Fitting a helical minibinder to an anti-sigma factor antagonist

A binder for this site on an anti-sigma factor antagonist from Planctomycetota has to cover a chemically uneven surface. Glycines and alanines leave shallow stretches between larger nonpolar side chains, while hydroxyls, carboxylates and exposed backbone need hydrogen-bond partners wherever water is pushed aside.

The target sequence is: MQKRRVKMAGLKIRMKKLGDGAVLLVVSGYLDAHTFEEMEKVMERLFDANIYKIIVDMSQLSYISSAGAGVFISKVGQATENGGNIVFLRPSEPVMEVFDLLGLTQIFPIVYSEKEALAQFGLAP

The starting binder, 64 residues long, is: SLEEAANRFLRGLLWVVKHYGLRPQLERMRENFREAFAEDNGIPPEEAARFWDEAYEKFKSILD

Predicted structure:
Amino acid sequence: MQKRRVKMAGLKIRMKKLGDGAVLLVVSGYLDAHTFEEMEKVMERLFDANIYKIIVDMSQLSYISSAGAGVFISKVGQATENGGNIVFLRPSEPVMEVFDLLGLTQIFPIVYSEKEALAQFGLAP
Amino acid sequence: SLEEAANRFLRGLLWVVKHYGLRPQLERMRENFREAFAEDNGIPPEEAARFWDEAYEKFKSILD
């Protein structure tokens, strides 16, 4: 796979620090086989900074594939072993169908408000 | 590489299966993800199965 110039549907990740080793990631666009490495790098940078409490706001995420979902499966062990977790906020119905198919709903907390997401980590609004 | 992707994924999946008590769902999860892996990468199911089975054998001791 050449990387000299790549033109593909994009993934955008915006970060909001929440304090107490927690962050909110607002993801938009497409999380798939062409973009999952960007999410993976963000997760690795957070772990390098000892941030293990991660809320992934999926309200603007248009699409997720198995490769995209795999990033979270591959990282949840490290987050959990360091006292954190990965929490999914507002996945769309199509994204939820992928999560159900892959069994992720039994692994990751899925919430539909920022208040509920913060509560997963004992944080107040 | 496809091999690296399968290895990374299977190691994570097996950790999750052990720590969340999802052993009864392991075979369904492996099958579903293998099919998605083949589709995502545009490869024949038999080729995807090879990467997946090799990764499983490499990391299955996580379940012990």

The binder meets the target with its first and second helices. Each round makes one swap in the running best, and only a swap that improves on it is carried forward. All structures and effects described here are computed, not measured.

Round 1 puts tyrosine in place of Phe33, a second-helix residue that rests against the target's Ser66, Ile73, Leu102 and Leu104. Predicted affinity hardly moves, so phenylalanine stays. Tyrosine keeps the leucine contacts but not the others, suggesting that the added hydroxyl is tolerated without offering anything in return.

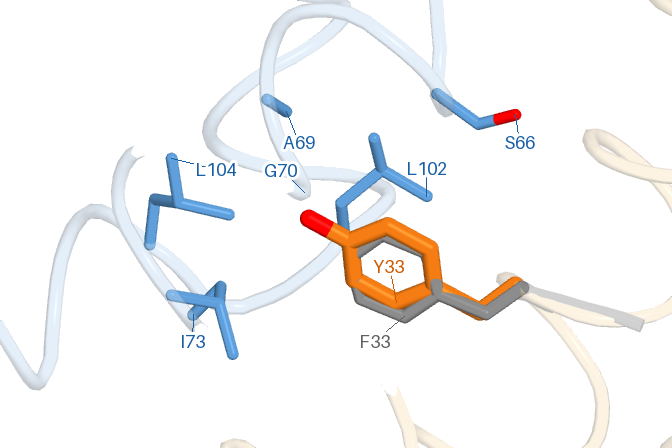
Tyrosine (orange) in place of Phe33 (gray), with target residues including Ser66, Ile73, Leu102 and Leu104 in blue. Each close-up shows one of several predicted models, with close polar atoms joined by dashes; the discussion ignores those that don't recur across predictions.

Round 2 tries methionine in place of Arg8, which reaches from the first helix to form a salt bridge with target Glu40 and touch Ser74. The variant scores above the starting design and becomes the running best. Methionine gives up the salt bridge and lies across the target's Phe36, Gly70, Val71 and Ser74. A flexible, uncharged chain probably suits this largely nonpolar patch well enough to outweigh the lost ion pair.

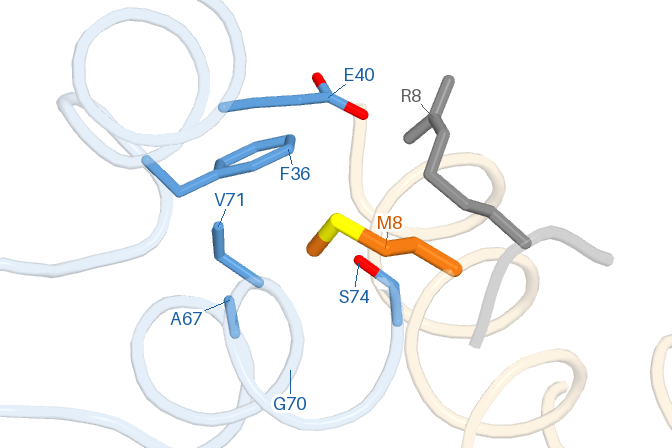
Methionine in place of Arg8, with target Phe36, Glu40, Gly70, Val71 and Ser74.

In round 3, valine takes the place of Asn32, a second-helix residue that touches target Leu101 and hydrogen-bonds to its backbone. Predicted affinity falls, and the swap is dropped. Valine contacts both Leu101 and Leu102 but cannot make the hydrogen bond, and its branched shape may sit awkwardly so near the target.

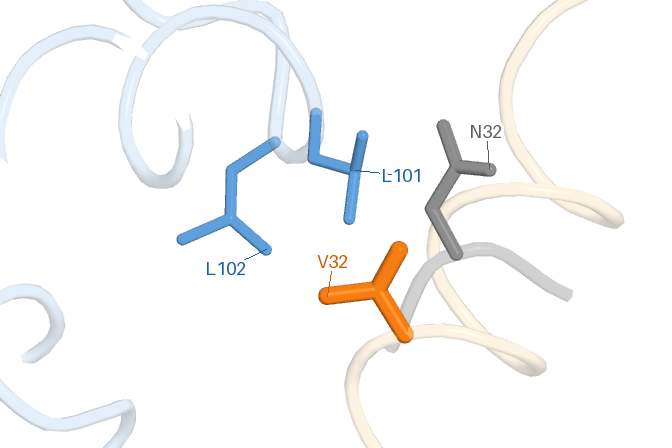
Valine in place of Asn32, beside target Leu101 and Leu102.

Round 4 sets arginine in place of Trp15, whose ring extends from the first helix over target Gly77 and Glu81. This is predicted to impair binding, so tryptophan remains. The arginine cannot be placed reliably, which leaves the cause uncertain and gives no grounds for assuming a salt bridge to Glu81.

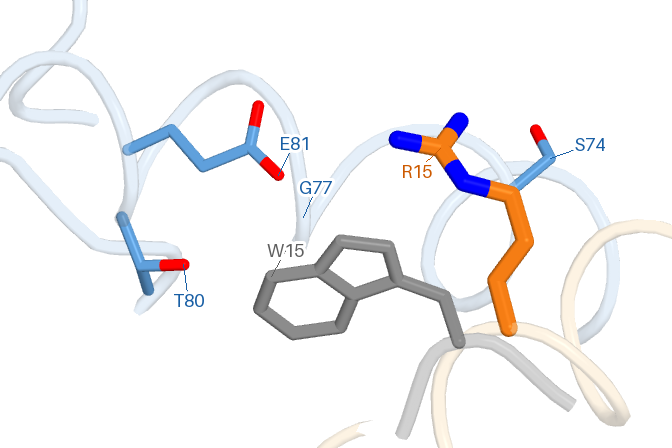
Arginine in place of Trp15, with target Ser74, Gly77, Thr80 and Glu81.

Round 5 tests methionine in place of Ala36, which touches target Leu101 from the second helix. The variant scores about level with the running best and is not kept. Methionine reaches the target's Ser66, Val98, Leu101 and Leu102, but the cost of ordering its flexible chain may cancel the extra packing.

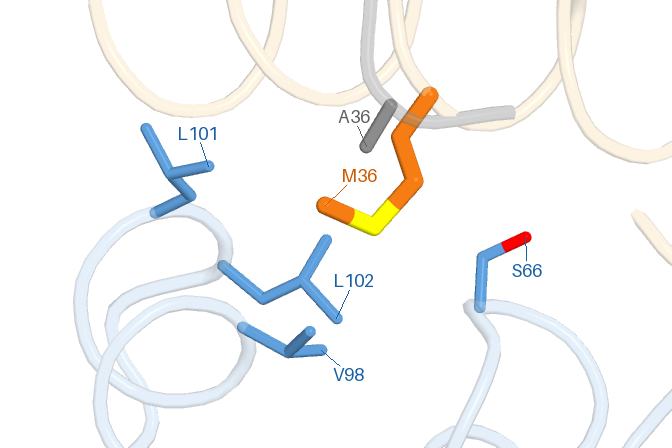
Methionine in place of Ala36, among target Ser66, Val98, Leu101 and Leu102.

Round 6 puts leucine in place of the same Ala36, next to target Leu101. Predicted affinity rises, and Leu36 joins Met8 in the running best. Leucine fits against the target's Ser66, Val98 and Leu102. Since methionine reaches much the same surface, the advantage probably comes from leucine's more compact, less flexible shape.

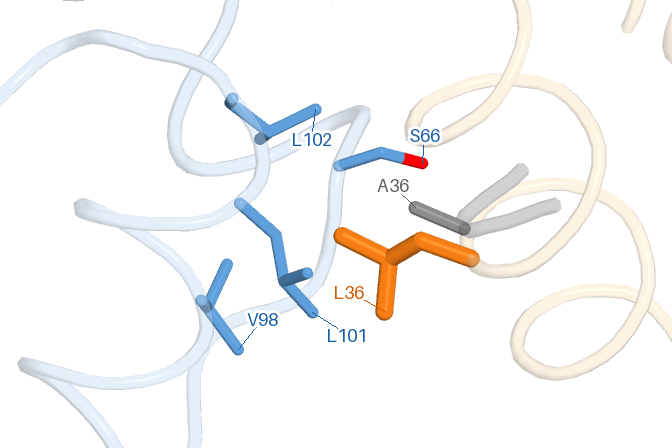
Leucine in place of Ala36, among target Ser66, Val98, Leu101 and Leu102.

Round 7 introduces methionine in place of Trp15, which in the running best covers target Gly77 and Glu81 and hydrogen-bonds to the latter. The variant scores below the running best and is set aside. Methionine finds no lasting contact with the target. Nonpolar character alone seems insufficient here, whereas a broad ring can lie flat over a glycine.

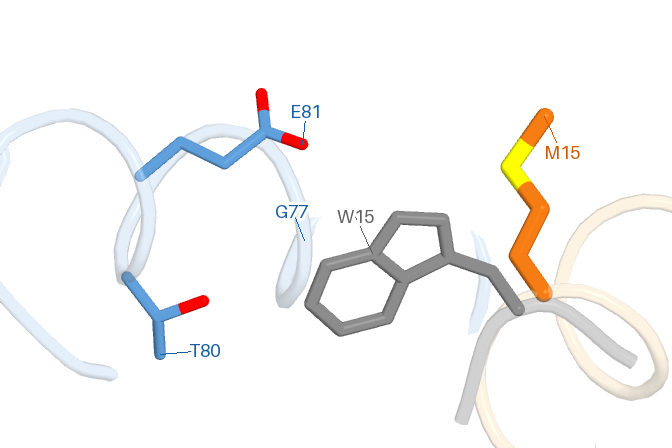
Methionine in place of Trp15, with target Gly77, Thr80 and Glu81.

In round 8, glutamine stands in place of Phe37, a second-helix residue that only grazes target Ser66. Predicted affinity decreases, and phenylalanine is retained. Glutamine grazes the same serine, so the contacts do not explain the loss. The ring may help support the binder's own fold.

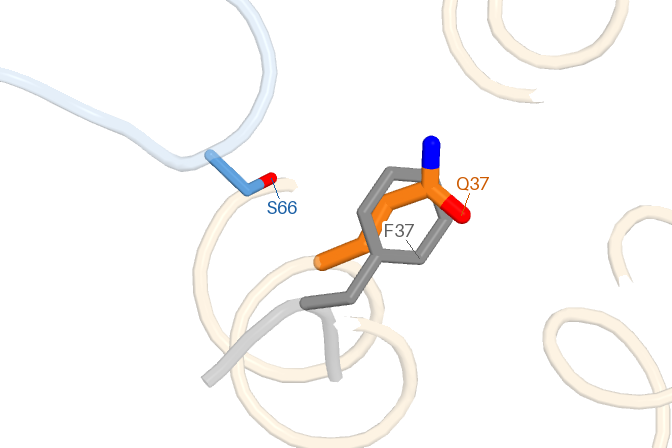
Glutamine in place of Phe37, near target Ser66.

Round 9 tries methionine in place of Asn32, still hydrogen-bonded to the backbone of target Leu101. The swap is predicted to impair binding and is discarded. Methionine touches Leu101 without the hydrogen bond, and binder Leu36 also comes to touch that residue. As with valine, nonpolar bulk appears to be a poor trade at this position.

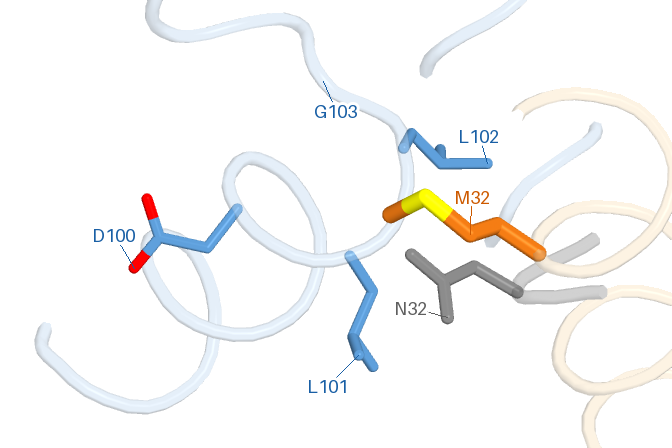
Methionine in place of Asn32, with target Asp100, Leu101, Leu102 and Gly103.

Round 10 puts glycine in place of Asn32, removing the side chain that meets target Leu101 and its backbone. Predicted affinity increases, and Gly32 is carried forward. Glycine only brushes target Leu101 and Leu102; elsewhere, binder Met29 gains contact with target Gly103, and binder Trp15 loses its hydrogen bond to target Glu81. Valine, methionine and glycine all forfeit the asparagine's hydrogen bond, so size is the likelier distinction. Although glycine usually destabilizes a helix, here it may let the helix settle closer to the target.

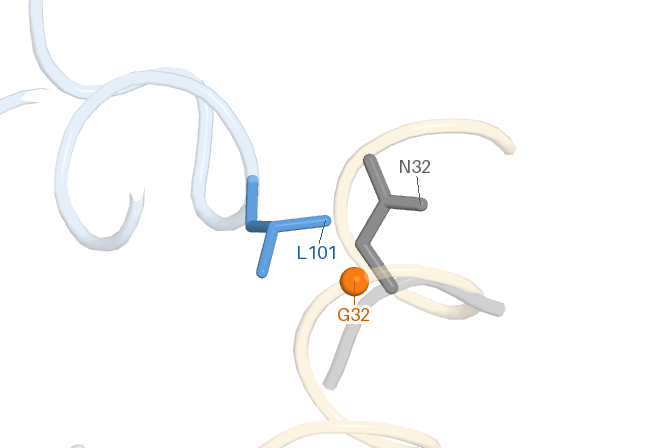
Glycine in place of Asn32, beside target Leu101.

Round 11 tests lysine in place of Asn41, a second-helix residue in faint contact with target Ala33. Predicted affinity falls sharply, so asparagine stays. Lysine presses on Ala33, while the neighboring binder Asp40 loses its hydrogen bonds to the side chain and backbone of target Ser66 and bonds to Ser65 instead. Binder Leu13 also parts from target Ile73. The long, charged chain may be pushing the polar contacts out of register.

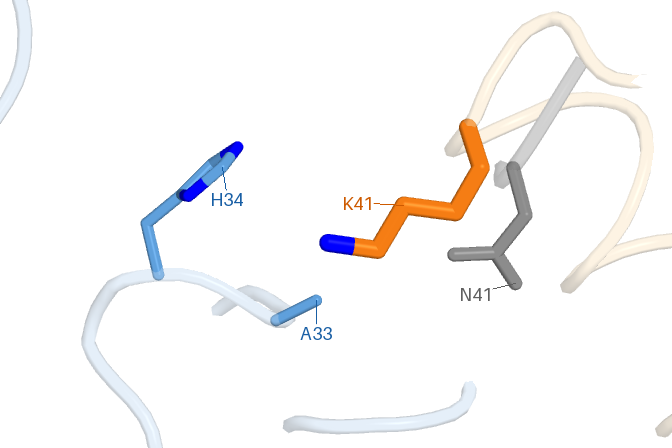
Lysine in place of Asn41, with target Ala33 and His34.

In round 12, phenylalanine takes the place of Leu13, which leans on target Ile73 from the first helix. The variant scores far below the running best and is dropped. Phenylalanine also touches Ile73, so the contacts alone do not account for the result. The larger, rigid ring may crowd a space that leucine fits.

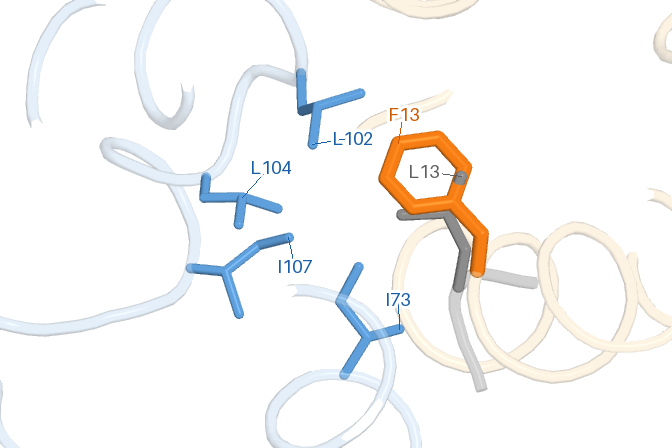
Phenylalanine in place of Leu13, with target Ile73, Leu102, Leu104 and Ile107.

Round 13 sets serine in place of Gln25, a second-helix residue lying against target Gln106. Predicted affinity decreases, and glutamine is kept. Serine holds no steady contact, and binder Leu13 loses touch with target Ile73. Though also polar, serine is probably too short to span the gap.

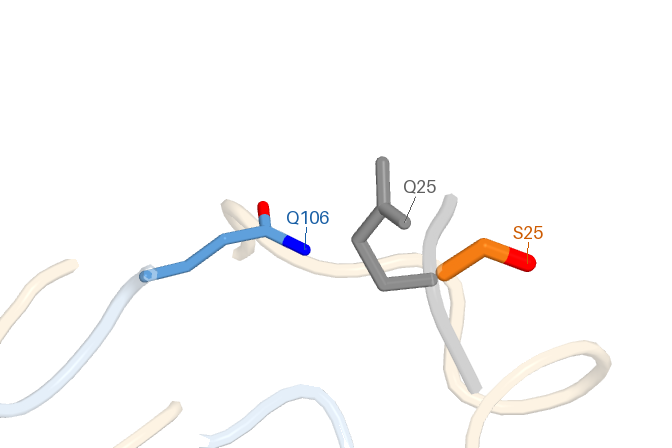
Serine in place of Gln25, near target Gln106.

Round 14 introduces aspartate in place of Asn41, which just reaches target Ala33. The swap is predicted to impair binding severely and is not kept. Aspartate skims the target's Arg4 and His34, and the interface rearranges. Some contacts form, but binder Leu13, Leu36 and Asp40 lose their links to target Ile73, Ser66 and Tyr63, respectively. With lysine also faring badly, a charge of either sign may unsettle this region.

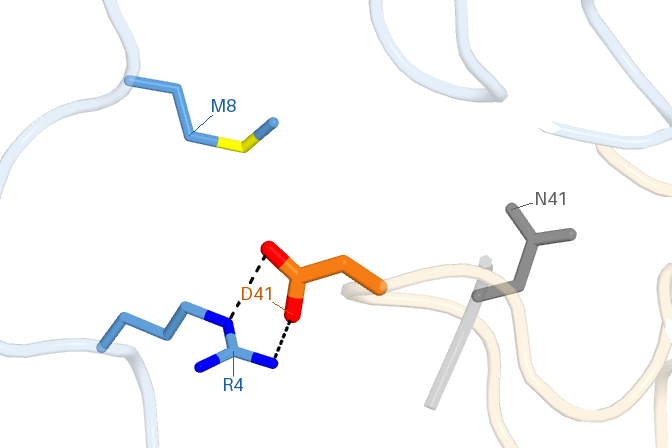
Aspartate in place of Asn41, with the old binder laid onto the new pose and the target's Arg4 and Met8 shown.

Round 15 tries leucine in place of Ala5, a first-helix residue with no consistent target contact. Predicted affinity rises steeply, and Leu5 enters the running best. Leucine reaches target Phe36 and Ala67, alongside binder Met8. It probably buries nonpolar surface that alanine is too short to cover.

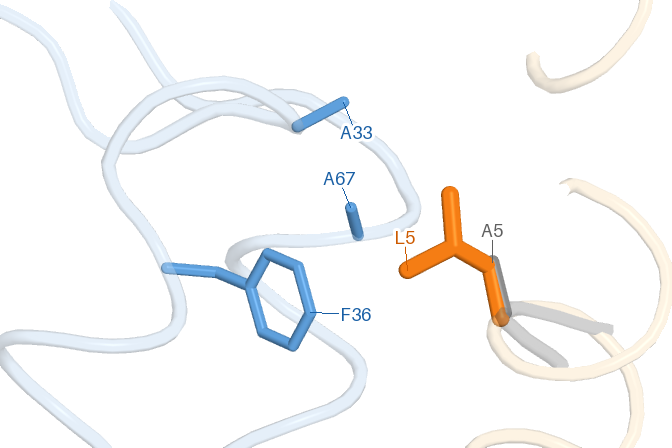
Leucine in place of Ala5, with target Ala33, Phe36 and Ala67.

Round 16 puts methionine in place of Leu22, which meets target Ile107 from the second helix. Predicted affinity is essentially unchanged, so leucine stays. Methionine touches target Gln106 as well as Ile107, and binder Trp15 regains its hydrogen bond to target Glu81, but binder Tyr20 loses contact with Ile107. The gains and the loss may simply balance.

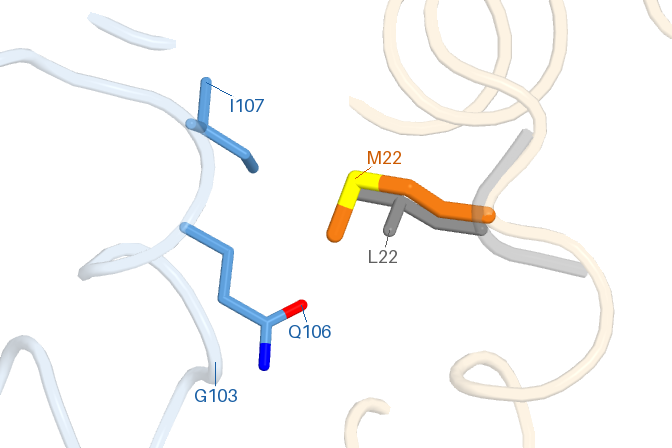
Methionine in place of Leu22, with target Gly103, Gln106 and Ile107.

The best design overall carries Leu5, Met8, Gly32 and Leu36. It scores far above the starting design, and its interface is predicted with confidence.

Its sequence is: SLEELANMFLRGLLWVVKHYGLRPQLERMREGFRELFAEDNGIPPEEAARFWDEAYEKFKSILD

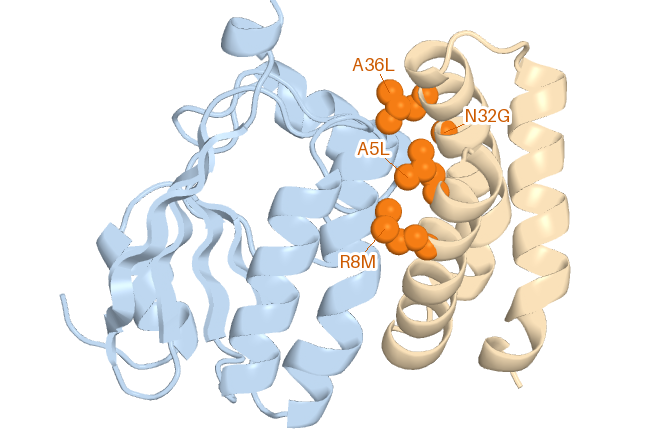
The whole final complex, with the target pale blue, the binder pale orange and the side chains that differ from the start as orange spheres.

On the binder's first helix, the predictions favor nonpolar side chains matched to the space available: leucine at 5 and methionine at 8 over the target's Phe36, Ala67 and Gly70, leucine at 13 against Ile73, and tryptophan at 15 over Gly77 and Glu81. Binder Phe9, Val16 and Tyr20 extend this packing, though none is varied here.

On the second helix, they favor leucine or methionine at 22, the reach of glutamine at 25, glycine at 32, phenylalanine at 37, and leucine at 36 against the target's Val98, Leu101 and Leu102. Binder Asp40, also not varied, supplies hydrogen bonds to target Tyr63 and Ser66, with neutral asparagine preferred beside it at 41. The changes to avoid, by these predictions, are a charge at 41 and a bulky ring at 13 above all, followed by nonpolar bulk at 32, a short side chain at 25, and loss of the aromatic ring at 15 or 37.